The target is the Cys-tRNA(Pro)/Cys-tRNA(Cys) deacylase of a Dehalococcoidia bacterium.

Target sequence: MASGTRRKLQSQRKLESMGVAYELVTFDPSIRAAELVAAAAGEDPAAVFKTLVVVDVRPGIRPILAVVPSNRELDLKLLAKHMSTRKLTMASHAEAERLTGLKVGGISALVLAGRGWPVFLDASAQGHDSILVSGGERGVDLRLAPADFIRVTGSVLVGLTA

Starting minibinder: MTKEERKKLKKELIKKNPKAVLKVFEKVRKKQEKYGLKILSKAELKAIEKMKKGEKADIETVLQVLDKVQDFLDPKDPI

The two are predicted to dock like this:
């Protein structure tokens, strides 16, 4: 029988099935804020990205995922430029969890890639050889190249932070 | 990992990263002030004040602040 291999997350299986190199990064699952995750993992906070759920004020419109550095804030005006017909607001923590089925601190664009929701990656990702993103579970991030993240998620690279 | 091991790691996080921890604490304190919220107690606010001045704050209080603030980051404004 197989060795004591750790059980793989859906995000890990997805990356492996697509031949994407990644590194597993674990930390205390009670640390949920991405900037504190960066501190706990000994990582540059500009290279640790948080996934924010953005919703239209009108009912029945699919959410948007905005992926931005942990040490920056999403600028909804910049995002709205790419969604010219939409009035956008940040989902509350409760709304984000309801919409994604994931816990805040574990919201992962890699896990959600099959939902058909638009995904936007902040342009600063291009300044890094690799970025950390949630693996879909509190306490687990995955480090991968930005180009691979884009390929897996279908994300659009745009300026999202002021 | 045990509760005690996690507490030790949180103490190390605070010790090694005081600016990052304080930055996160200040985000929530400012939100509490701006919107009149009751997130942090008077004792917890005092601990943040001491950290801002570079003074020693009670570690158990700082750990309580750390646990509380993480539920109030990146929500839509005003919450």

All structures and binding outcomes here come from prediction, not measurement.

## Variant 1: D74->E

D74->E is predicted to be strongly unfavorable compared with the starting design, the first reference. In binder helix 4, D74 forms a salt bridge with target K50 and rests against target L52. Glutamate keeps the charge and adds length, but the model cannot place this variant reliably, so contacts do not explain the drop. The mutation is discarded.

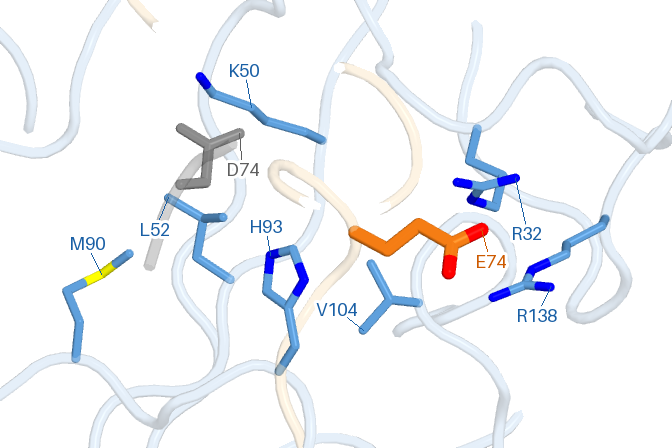
D74->E laid onto the earlier pose, with the old side chain gray, the new one orange, and target residues including R32, K50 and L52 blue. Only one of the repeated predictions is pictured each time, with dashes for its possible hydrogen bonds; some don't hold up in repeat predictions, and the text doesn't count them.

## Variant 2: A20->Y, K76->H

The modeled complex suggests that A20->Y with K76->H loosens binding versus the reference. In helix 2, Y20 reaches target P45. In helix 4, H76 leaves target M90 for a patch including L52 and H93, hydrogen bonding to the backbone of target V53 and A91. However, the binder shifts and its K23 loses a salt bridge with target E35, so losses elsewhere may outweigh the gains. Neither mutation is kept.

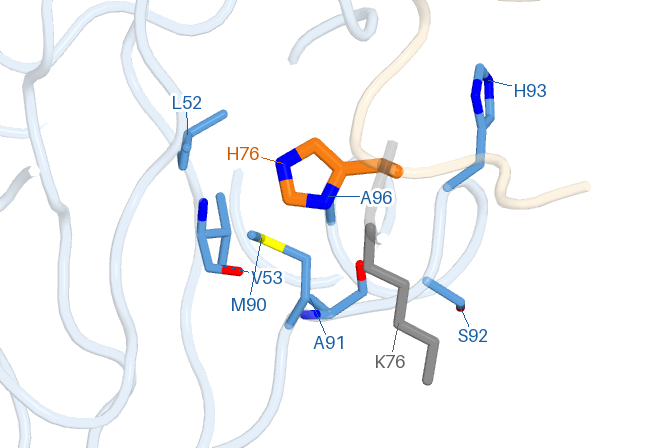
K76->H near target L52, V53, A91 and H93, with the old binder laid onto the new pose.

## Variant 3: A20->G, Q70->N, P75->N

Following A20->G, Q70->N and P75->N, predicted binding is enhanced. In helix 4, the shorter amide of N70 preserves hydrogen bonds to the backbone of target S30, R32 and A33. Positions 20 and 75 only graze the target before and after. The pose adjusts, and binder N17 gains a hydrogen bond to the backbone of target A39. No single mutation can be credited, and all three enter the new reference.

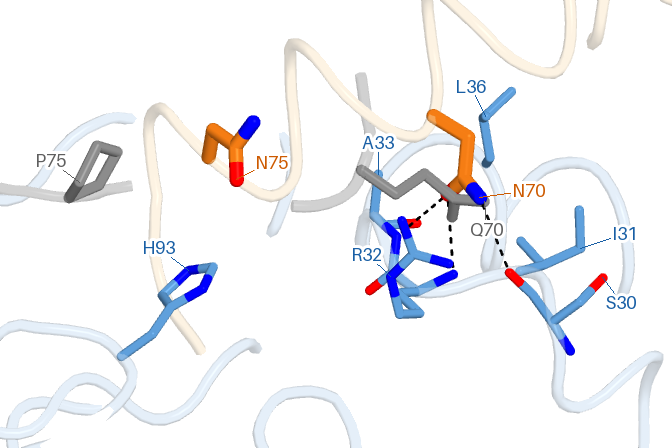
Q70->N and P75->N with target S30 to A33, L36 and H93.

## Variant 4: R6->K, G20->K, D77->P

Introduce R6->K, G20->K and D77->P, and what you get is a steep decline in predicted binding. Position 6 in helix 1 loses its faint contacts, while K20 meets target A39 and G42 in a shifted pose. Proline at loop position 77 removes a salt bridge with target K50, a plausible cost that this variant does not isolate. The reference stands.

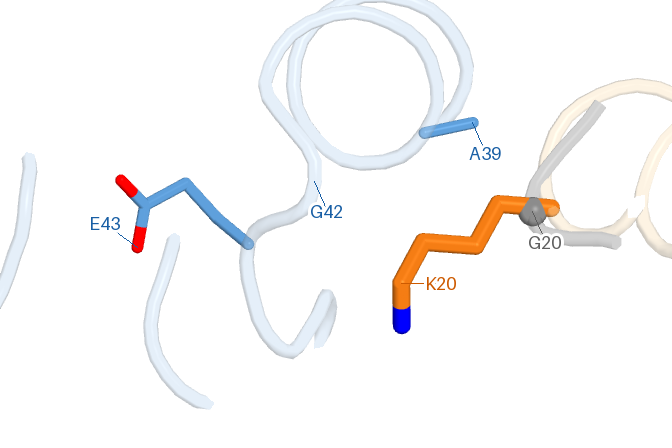
G20->K beside target A39, G42 and E43.

## Variant 5: N17->M

Our model suggests that N17->M hinders recognition of the target. N17, in the loop after helix 1, hydrogen bonds to the backbone of target A39. Methionine lacks the amide and finds no lasting contact, which probably accounts for the decline. N17 stays.

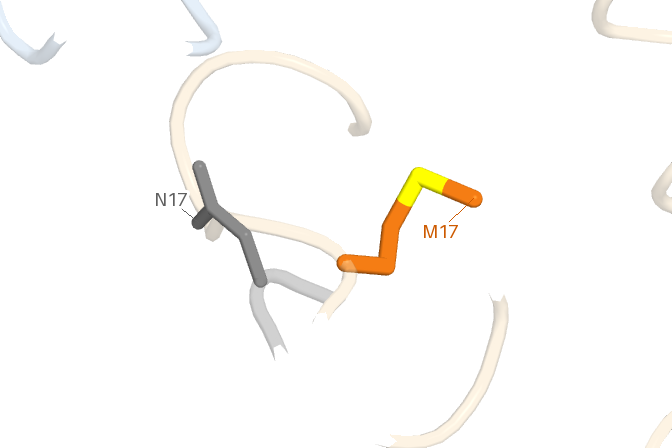
N17->M, with the old binder laid onto the new pose and no target residue near enough to draw.

## Variant 6: L13->W

Against the target, the L13->W variant is predicted to perform far worse than the reference. In helix 1, L13 sits against target A40. Tryptophan also reaches target F27 and I31, while binder K27 loses its hydrogen bond to the backbone of target N71. The bulky ring may fit poorly, though the contacts do not explain so large a drop. L13 is retained.

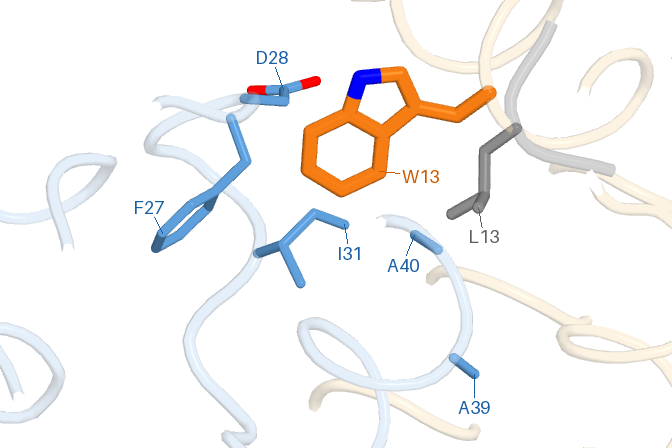
L13->W among target F27, I31 and A40.

## Variant 7: K27->L, L66->E, L73->Y

K27->L, L66->E and L73->Y together are computed to be unfavorable. In helix 2, L27 still touches target E35 but cannot form lysine's salt bridge. In helix 4, E66 trades packing against target L36 for a likely repulsive position near target D28, and Y73 extends from target A33 to E35 and L36. The pose also moves, leaving the cause unresolved. None is carried forward.

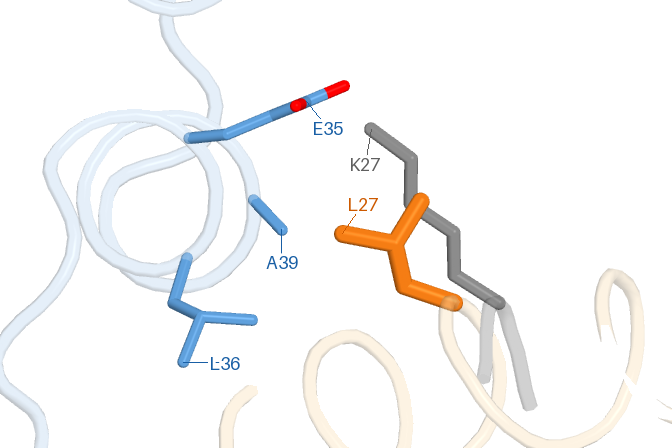
K27->L near target E35, L36 and A39, with the old binder laid onto the new pose.

## Variant 8: K27->Q, L73->Q, K76->Y

The modeled complex suggests that combining K27->Q, L73->Q and K76->Y weakens binding versus the reference. Replacing the lysines removes their salt bridges with target E35 and E73, respectively. Q73 exchanges nonpolar contact with target A33 for a hydrogen bond to target H93, and the binder shifts. Any of these changes could contribute, and the reference is unchanged.

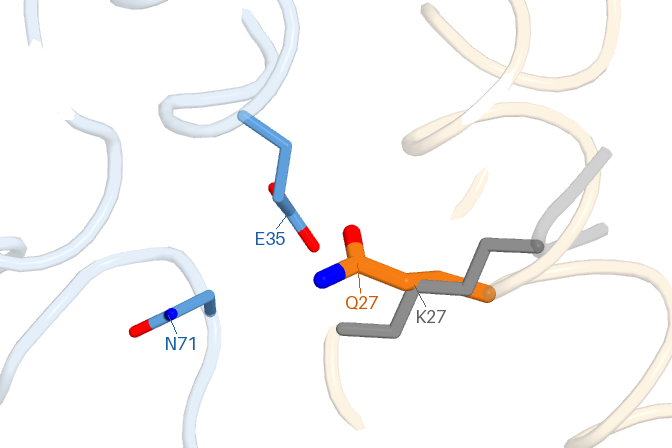
K27->Q beside target E35 and N71.

## Variant 9: R6->K, K27->Y

Following R6->K and K27->Y, predicted binding is sharply reduced. K6 only skims target D28. Y27 gives up lysine's bonds to target E35 and N71, while binder K76 pairs with target E35 but nears the like-charged target K50. Both variants containing R6->K fare badly, yet neither tests it alone. The pair is dropped.

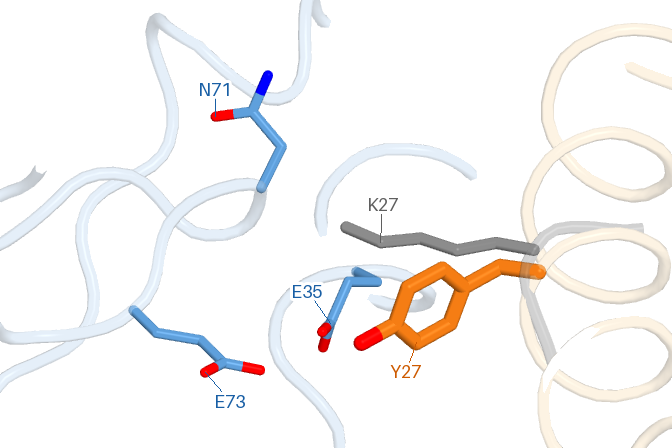
K27->Y with target E35, N71 and E73.

## Variant 10: D74->S, P78->Q

Introduce D74->S and P78->Q, and the result is an improvement in predicted binding. In the reference, D74 forms a salt bridge with target R32. Serine gives that up and nestles against target R32 and A33, so a small neutral group may suit this loop. In the binder's tail, Q78 brushes a wider patch than proline does, including target L52 and V53. Either could be responsible, and both join the reference.

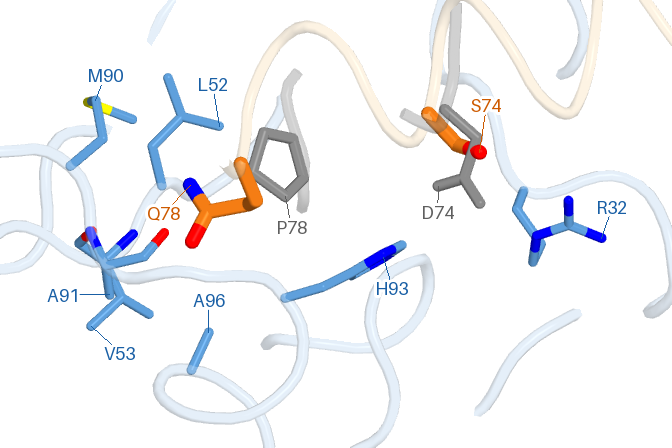
D74->S and P78->Q with target R32, L52, V53, A91 and H93.

## Variant 11: N70->E, S74->D

Our model suggests that N70->E with S74->D severely hinders recognition of the target. Both acids form salt bridges with target R32. However, position 70 loses its hydrogen bond to the backbone of target S30, and binder N75 loses one to target H93. A carboxylate cannot donate hydrogen bonds as an amide does, which may matter beside exposed backbone. N70 and S74 remain.

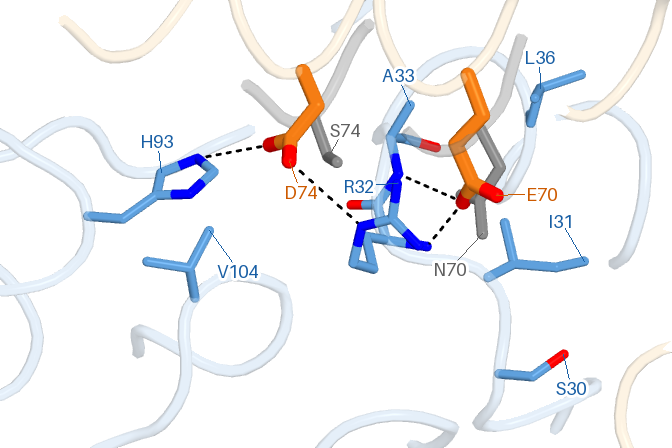
N70->E and S74->D with target S30 to A33 and H93.

## Variant 12: K27->V

Against the target, the K27->V variant is predicted to outperform the reference. Valine makes no stable target contact, giving up the salt bridge with target E35 and the hydrogen bond to target N71. Binder L73 now lies against target E35. A compact side chain may leave room for this packing, although the same contact appears in variant 9, so it is at most a partial explanation. V27 is carried forward.

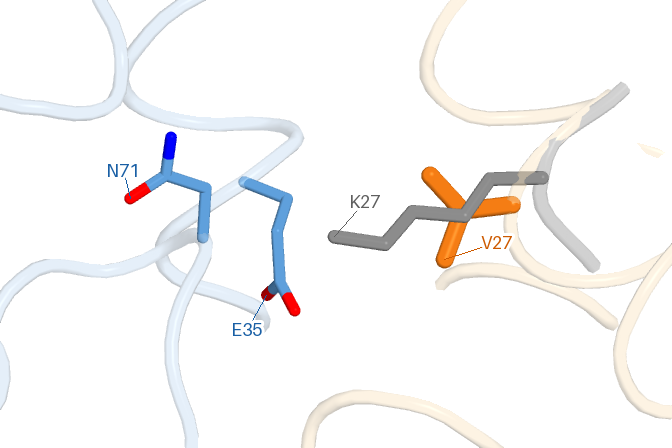
K27->V near target E35 and N71.

## Variant 13: L73->E

L73->E is predicted to be highly unfavorable. Leucine covers target A33 and E35, whereas glutamate loses that packing and puts a negative charge beside target E35. Repulsion and lost nonpolar contact probably both contribute. The reference keeps L73.

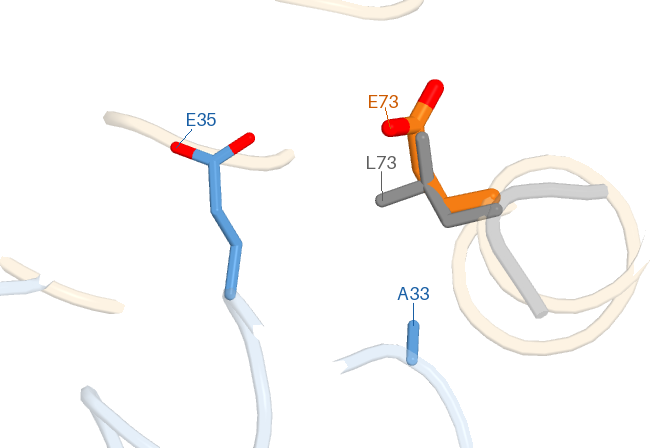
L73->E beside target A33 and E35.

## Variant 14: R6->S

The modeled complex suggests that R6->S tightens binding versus the reference. Arginine only grazes target D28 and S30, while serine hydrogen bonds to both. Binder K10 also bonds to target S30, and binder M1 meets target P29. The small hydroxyl side chain seems to let helix 1 settle against this loop. This variant becomes the reference.

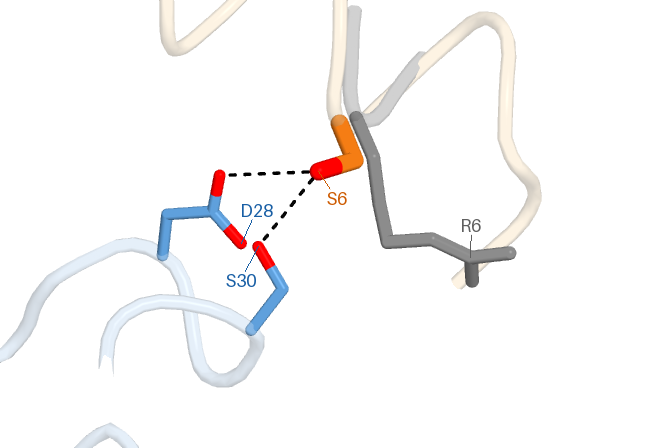
R6->S with target D28 and S30.

## Variant 15: N75->P

Following N75->P, predicted binding is greatly reduced. N75 lies against target H93 and hydrogen bonds to it, whereas proline hardly reaches it. Neighboring binder S74 also loses its packing against target R32 and A33, perhaps because proline constrains the end of helix 4. N75 is kept, and this reversal suggests that it contributes to the gain in variant 3.

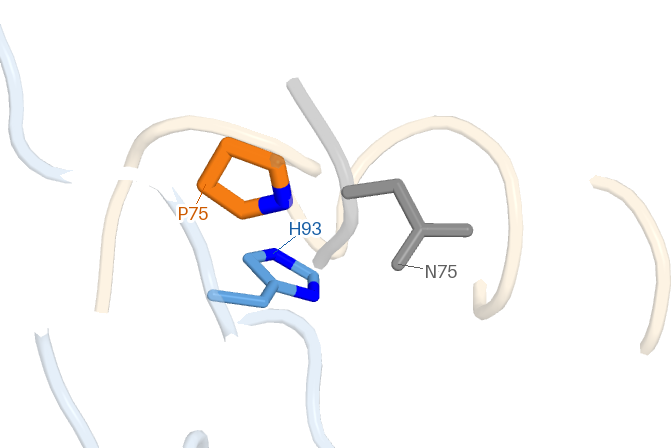
N75->P beside target H93.

## What the predictions favor

The best design is variant 14, predicted to bind far better than the start, with a confidently modeled interface. It carries R6->S, A20->G, K27->V, Q70->N, D74->S, P75->N and P78->Q.

Final sequence: MTKEESKKLKKELIKKNPKGVLKVFEVVRKKQEKYGLKILSKAELKAIEKMKKGEKADIETVLQVLDKVNDFLSNKDQI

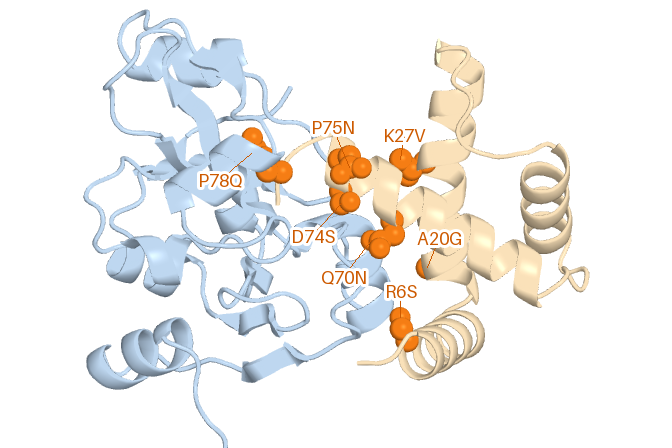
The final complex, with the target pale blue, the binder pale orange and side chains that differ from the start as orange spheres.

The predictions favor short polar side chains facing the target's loops and exposed backbone. These are serine at binder position 6 for target D28 and S30, and asparagine at 17 for target A39, at 70 for target S30, R32 and A33, and at 75 for target H93. Leucine suits packing positions 13 and 73, and valine is preferred to lysine at 27. S74 and Q78 are favored as a pair, with Q78 bonding to the backbone of target V53 and A91 in the final model. Salt bridges link binder D71 to target R32, binder D77 to target K50, and binder K31 and K76 to target E73.

The predictions disfavor tryptophan at 13, methionine at 17, glutamate at 73 or 74, proline at 75, and acids at 70 and 74 together. Against this target, extra contacts or salt bridges alone are a poor guide to predicted binding.